# Changing a minibinder against a Sulfuricurvum DUF2442 protein

The starting design is a 94-residue minibinder that lays one face of its β-sheet against the target, a DUF2442 domain-containing protein from unclassified Sulfuricurvum (possibly just one domain of it). Nothing here is measured: all structures and effects on binding are computed predictions.

Target sequence: MNTLISKIELDTKILVYLNSGDVLTLPYSYTKRIEQSSMSQLLNHHLIGGGRGIHFDDIDEDISLEGIIDYKLKHELVLSHCA

Starting design: MTIDVPVSTAEEARRVVERYMSPEQARLVVEAIRRILRENPDYRLEFIAFDVTPDLVEGLVKIRHRRTGGYRIYYVRVRRRGGGYDVVVREVKH

Structure prediction before any mutation:
């Protein structure tokens, strides 16, 4: 099954919606460029590769679904083991 | 239109993109892929995923390390600008 991003929303965190119905959250510190950006800059984005990634037009920054998943696994796995 | 296919070599990628892109778009995309592979000699191509319109080809190229299984993803954009093209190739950090 090909899991893809269907959209993102900018809330207190970045909400990454998947075509599975799942939602992944990312902090705005996920990349330095994203962290340094205004909300209006980040609102200008689009899916790339049918949902394999997202391009933020105003800041010329990219993030990939595979990178997002790796980030979540690393950070969630670490938290689980530390408890 | 979206291309999203596994490919192992630049030649396989060329055969795919030539079916869906103009000759010049395909040439520039293949050149970008070959540059990525030259810059990463221990990696092999794994997939390409591109959105294609007459004025813009934009997508991701994934490569995987032959021994460790680590990967890198590159953003590639070919945009028509007047009589030529503006090409961006940039690694997506993760």
């Amino acid at each position: 099954m090909n899991t893809l991003i269907s959209k993102i929303e900018l809330d207190t965190k970045i909400l990454v919606y998947l075509n599975s119905g799942d939602v992944l959250t990312l902090p705005y510190s996920y990349t330095k460029r994203i962290e340094q950006s205004s909300m209006s800059q980040l609102l200008n984005h689009h899916l790339i590769g049918g949902g394999r990634g997202i391009h933020f037009d105003d800041i010329d920054e990219d993030i990939s679904l595979e990178g997002i998943i790796d980030y979540k696994l690393k950070h969630e796995l670490v938290l689980s083991h530390c408890a | 239109m979206t291309i999203d296919v596994p490919v192992s070599t630049a030649e396989e990628a060329r055969r795919v993109v030539e079916r869906y892109m103009s000759p010049e778009q395909a040439r520039l995309v293949v050149e970008a892929i070959r540059r990525i592979l030259r810059e990463n000699p221990d990696y092999r191509l794994e997939f390409i995923a591109f959105d294609v319109t007459p004025d813009l080809v934009e997508g991701l190229v994934k490569i995987r390390h032959r021994r460790t299984g680590g990967y890198r993803i590159y953003y590639v954009r070919v945009r028509r600008r007047g009589g030529g093209y503006d090409v961006v190739v940039r690694e997506v950090k993760h």

On one side of the sheet, binder residues D4, F47, D51, E58 and L60 meet the target's stretch from H46 to R52. On the other, binder residues K62, Y71, Y75, R77, R90 and V92 face the target's acidic stretch from D60 to D70.

Each step changes the reference, meaning the best design so far, and is compared with it. Residues belong to the binder unless marked as the target's.

## Step 1: F47→R

F47, in strand 2, rests against target R52. In the prediction, F47→R seems to leave affinity intact. The arginine keeps that contact, and D4 now packs there too, perhaps offsetting repulsion between the positive charges. The starting design remains the reference.

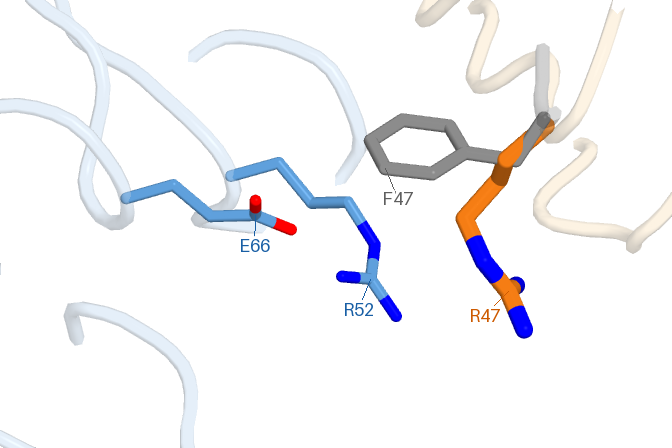
F47→R near target R52 and E66, with the old side chain gray, the new one orange and target residues blue. These views use one predicted model apiece and draw its polar contacts as dashes; a bond that most other predictions lack is treated as absent in the text.

## Step 2: T2→E/F47→L/A49→I/R90→S

T2 grazes target G49 and G50, A49 grazes target G49 and R52, and F47 leans on target R52. R90, in strand 5, forms salt bridges with target D60 and D62.

These changes are predicted to render the binder far less potent at binding, and they are dropped. The variant cannot be placed confidently. Losing the salt bridges is a plausible cause, though it is not isolated.

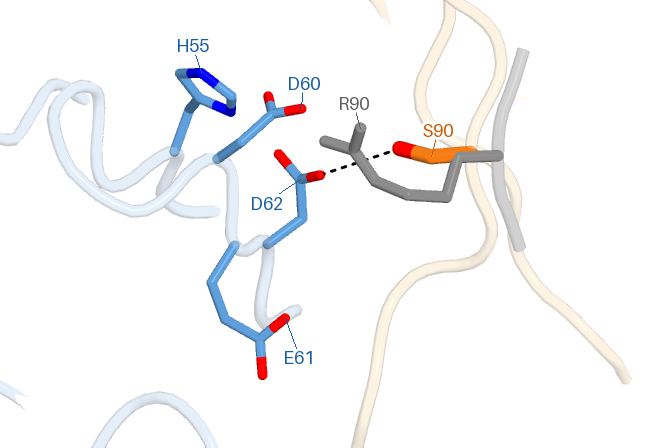
R90→S with target H55, D60, E61 and D62.

## Step 3: D51→Q/E58→S/L60→D/K62→Y

D51 hydrogen-bonds to the backbone of target G49. Along strand 3, E58 hydrogen-bonds to target H46, L60 covers target I48 and R52, and K62 pairs with target E66.

Versus the reference, this variant is expected to be much the weaker binder, so it is set aside. No reliable pose emerges. Placing a charge against hydrophobic target I48 could be costly, as could disturbing the polar pairings.

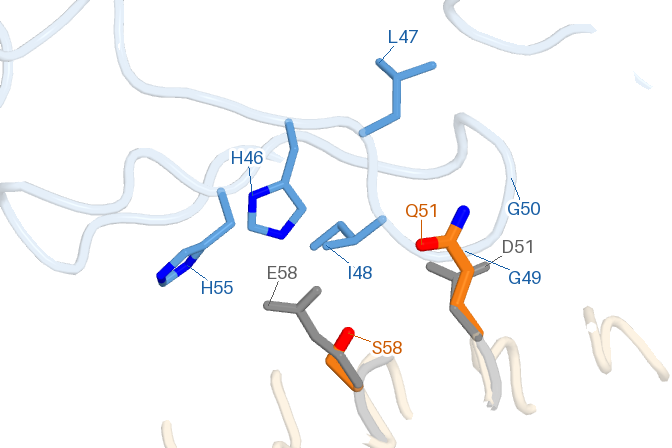
D51→Q/E58→S laid onto the reference pose, with target H46 through G50 and H55.

## Step 4: A49→M/E58→D/Y71→N/I73→Q

A49 brushes target G49 and R52, while E58 touches target H46 and I48. In strand 4, Y71 packs and hydrogen-bonds with target E66 and D70, and I73 meets target S64.

From what the model says, this set likely diminishes binding greatly, and it is discarded. M49 gains packing and Q73 hydrogen-bonds to target S64, but D58 keeps only its hydrogen bond and N71 hardly reaches target E66. D51 also loses its bond to the target backbone. The shorter side chains probably give up more than the others add.

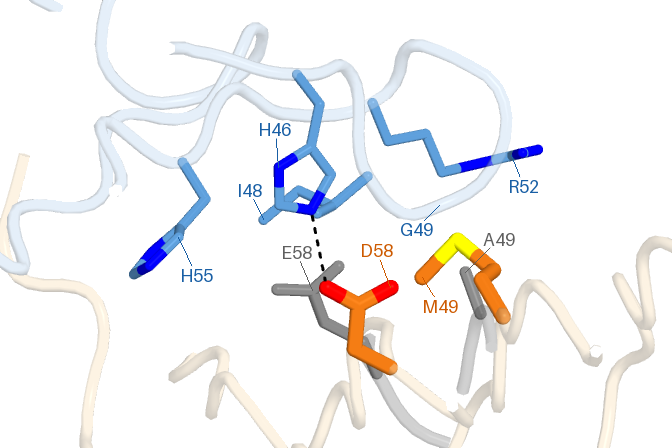
E58→D/A49→M with target H46, I48, G49, R52 and H55.

## Step 5: D55→N

D55 sits in a loop and has no lasting contact with the target. D55→N seems to enhance predicted affinity, and the variant becomes the reference. The asparagine removes a negative charge but finds no steady partner either, so the contacts do not explain the gain.

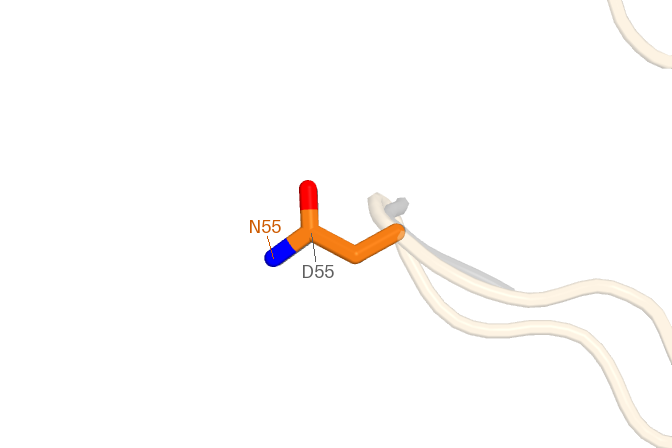
D55→N, with no target residue near enough to draw.

## Step 6: Y75→R

Y75, in strand 4, lies against target I48, H55 and D62. As modelled, Y75→R renders the binder more potent at binding, and it is carried forward.

The arginine still packs against target H55 and D62 and adds a salt bridge to the latter. Matching this acidic surface apparently outweighs the packing lost, including that on target I48 and S64.

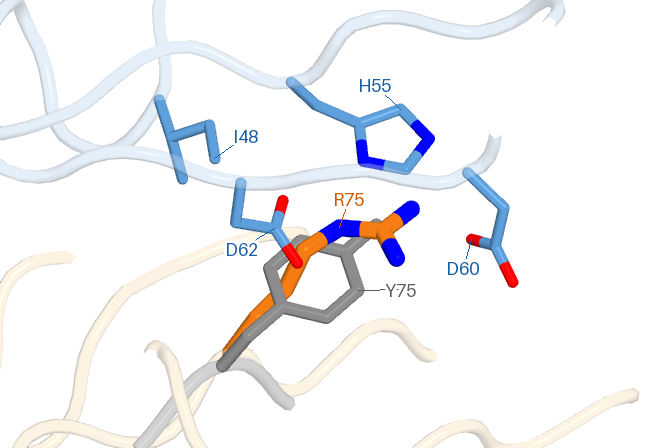
Y75→R with target I48, H55, D60 and D62.

## Step 7: R90→W

R90 now holds target D60 through a salt bridge and a backbone hydrogen bond, while lying near positively charged target R33. Versus the reference, the R90→W variant is predicted to be a far weaker binder, and it is not kept.

Tryptophan only skims target R33 and D62. The pairing with target D60 appears to be worth much more than relief from the nearby like charge.

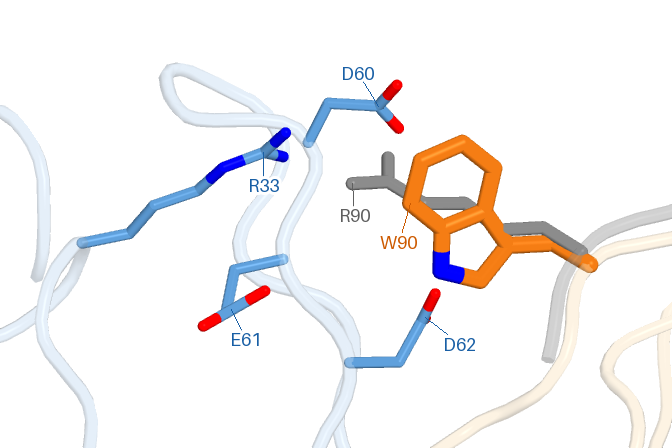
R90→W with target R33, D60, E61 and D62.

## Step 8: E31→Q/Y43→F/F47→R/K93→L

E31 in helix 2, Y43 in strand 2 and K93 in a loop have no persistent target contacts. F47 touches target R52.

From what the model says, the combination likely enhances binding, and it becomes the reference. R47 lies against target R52, while A49 gains packing on target G49 and H94 on target T31. No single change can take the credit, although F47→R alone is neutral in step 1, which suggests that the others contribute.

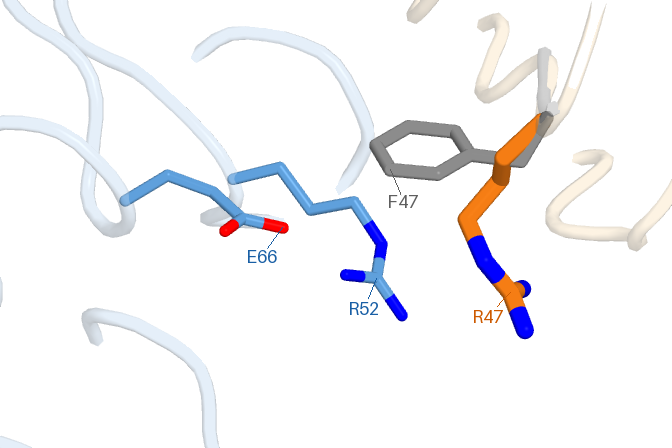
F47→R with target R52 and E66.

## Step 9: R47→W

R47 rests on target R52 despite their like charges. R47→W seems to leave computed affinity intact, so the arginine stays.

Tryptophan keeps the contact and hydrogen-bonds to target E66, while D4 loses its packing on target R52. Phenylalanine, arginine and tryptophan all serve here, suggesting that reach matters more than charge.

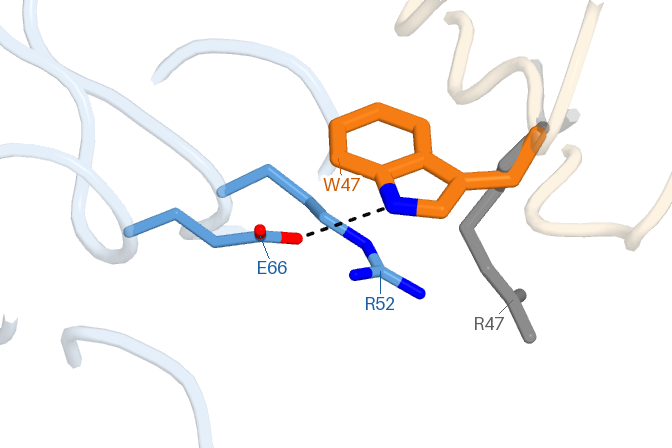
R47→W with target R52 and E66.

## Step 10: K62→A

K62 lies along target E66 and forms a salt bridge with it. K62→A is predicted to render the binder much less potent at binding, and the lysine is retained.

Alanine makes no lasting contact, and Y71 loses its hydrogen bonds to target E66 and D70. The lysine may therefore both supply charge and help seat the tyrosine.

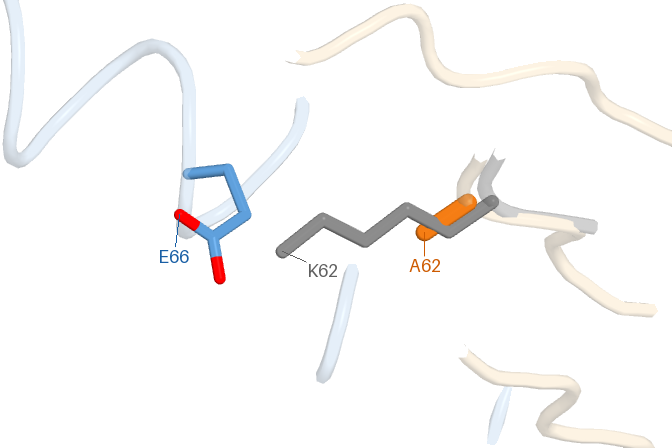
K62→A with target E66.

## Step 11: Y71→F

Y71 hydrogen-bonds to target D70 and the backbone of target E66, and this change removes only its hydroxyl. Versus the reference, the variant is expected to bind far more weakly, and it is dropped.

The ring still packs against target E66, G67 and D70, but its hydrogen bonds are gone. Other contacts shift too, yet the missing hydroxyl is the simplest explanation.

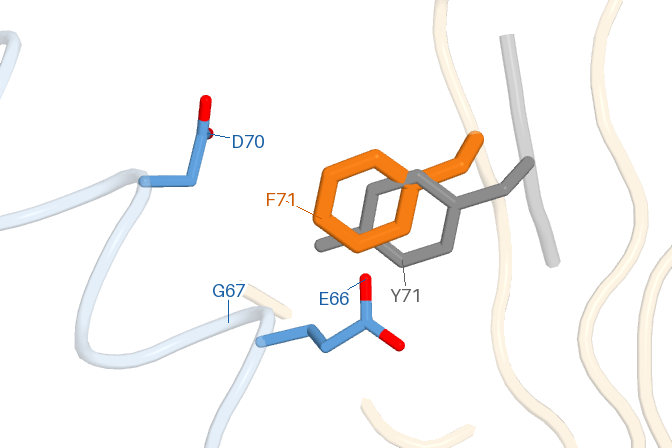
Y71→F with target E66, G67 and D70.

## Step 12: D4→Y/L60→F/R75→S/V92→E

D4, in strand 1, pairs with target R52, and R75 with target D62. L60 covers target I48 and R52, and V92 covers target D62 and I63.

From what the model says, these changes likely diminish binding sharply, so the reference stands. The binder adopts a different pose, with Y4 on target L73 and K74, and F60 on target L73 and L77 through L79. S75 has no steady partner, and E92 just brushes target L79. The move suggests that the original fit is spoiled.

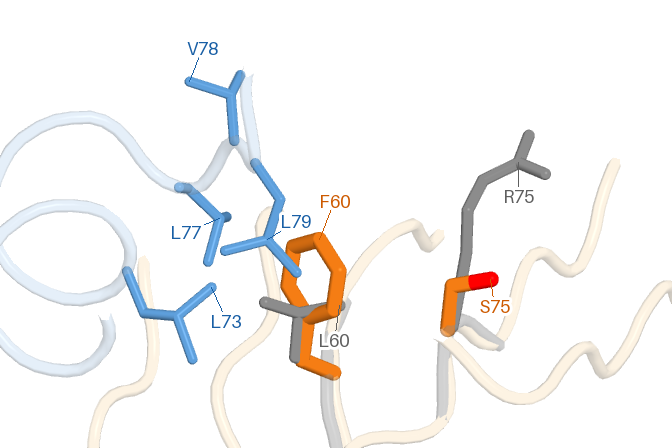
L60→F/R75→S, with the old binder laid onto the new pose beside target L73, L77, V78 and L79.

## Step 13: V92→K

V92, in the C-terminal loop, nestles against target D62 and I63. V92→K seems to diminish predicted affinity greatly, and the valine stays.

Lysine forms a salt bridge with target D62 and hydrogen-bonds to the backbone of target I54 and I63, while R75 loses its packing on target D62. These contacts do not readily explain so large a loss. Partly burying a charge, or competing with R75, may be responsible.

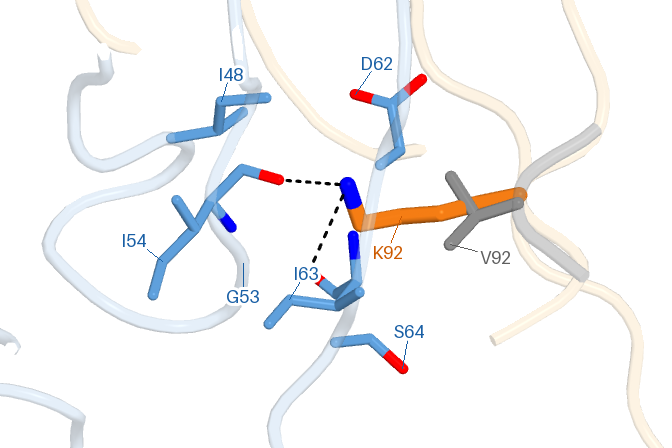
V92→K with target I54, D62, I63, S64 and their neighbors.

## Step 14: R75→Y

R75 touches target H55 and pairs with target D62. Restoring the starting tyrosine is computed to render the binder far less potent at binding, so the arginine is kept.

The model finds no dependable placement. This agrees with step 6 in favoring the salt bridge, but the starting design docks with Y75, so the size of the penalty may depend on the surrounding sequence.

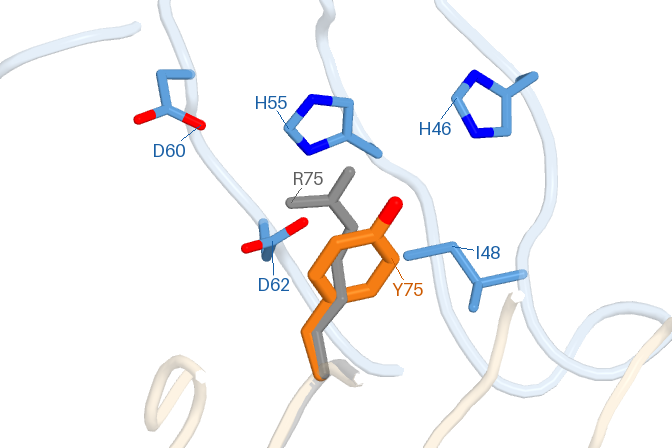
R75→Y laid onto the reference pose, with target H46, I48, H55, D60 and D62.

## Step 15: A49→L/E58→Q/R75→L/R90→N

A49 touches target G49, E58 hydrogen-bonds to target H46, and R75 and R90 pair with target D62 and D60, respectively.

Versus the reference, this variant is predicted to be much weaker, and it is discarded. Its pose is uncertain. Removing both arginines is a likely cause, since replacing either alone is costly in steps 7 and 14.

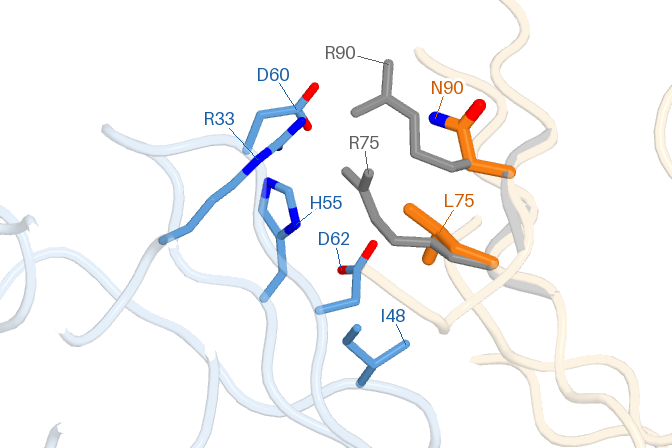
R75→L/R90→N laid onto the reference pose, with target R33, I48, H55, D60 and D62.

## Step 16: I73→Y

I73 now leans on target E66. From what the model says, I73→Y likely has no appreciable effect on binding, and the reference is unchanged.

Tyrosine packs against target S64 and E66 and hydrogen-bonds to the latter, while R75 gains a salt bridge to target D60. The new polar contacts may merely repay the cost of displacing water.

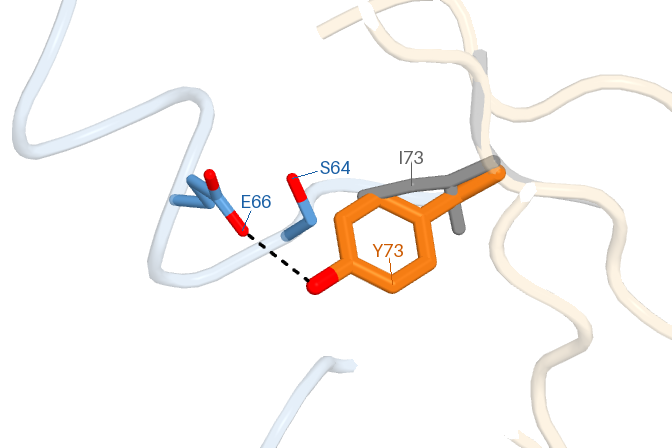
I73→Y with target S64 and E66.

## Step 17: D51→H/Y71→H/I73→H/R75→Y

D51 hydrogen-bonds to the backbone of target G49 and G50. Y71 engages target E66 and D70, I73 touches target E66, and R75 pairs with target D62.

Together, the changes are expected to render the binder far less potent at binding, and none is kept. No trustworthy pose results. R75→Y might suffice to explain this, given step 14, so the histidines cannot be judged separately.

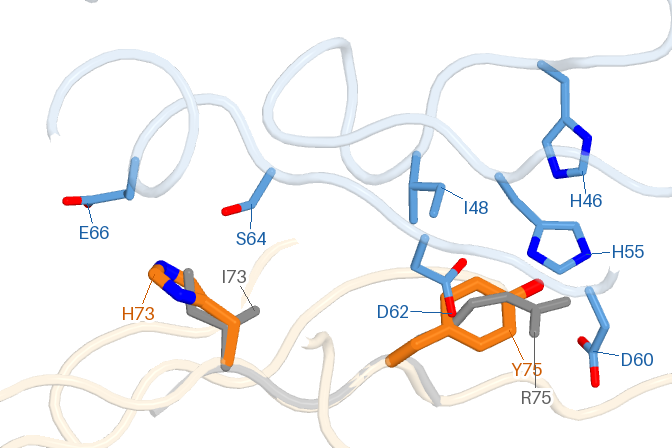
R75→Y/I73→H laid onto the reference pose, with target residues including H55, D62, S64 and E66.

## The final design

The best design is the reference from step 8, carrying E31→Q/Y43→F/F47→R/D55→N/Y75→R/K93→L. It is predicted to bind far better than the start, and its interface is modelled with confidence.

Final design: MTIDVPVSTAEEARRVVERYMSPEQARLVVQAIRRILRENPDFRLERIAFDVTPNLVEGLVKIRHRRTGGYRIYRVRVRRRGGGYDVVVREVLH

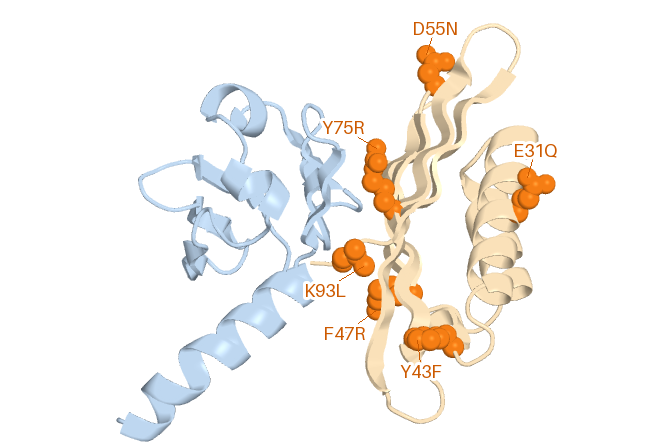
The final complex, with the target pale blue, the binder pale orange and side chains that differ from the start as orange spheres.

## What this target wants from a binder

The predictions favor long, positive side chains facing the acidic stretch: K62 for target E66, R75 for target D62 and R90 for target D60. They also favor tyrosine at binder position 71, hydrogen-bonding to target E66 and D70. Placement of charge matters, since compact, nonpolar valine is strongly preferred to lysine at position 92.

Across the sheet, the favored design keeps D4 on target R52, D51 on the backbone of target G49 and G50, E58 on target H46 and hydrophobic L60 on target I48. These are changed only in groups, so their individual importance is uncertain. Binder positions 47 and 73 tolerate other large side chains, and changes without direct contact, such as D55→N, can improve predicted binding.

The predictions argue against removing the positive charges at 62, 75 and 90, losing the hydroxyl of Y71, or choosing a side chain simply because it adds contacts.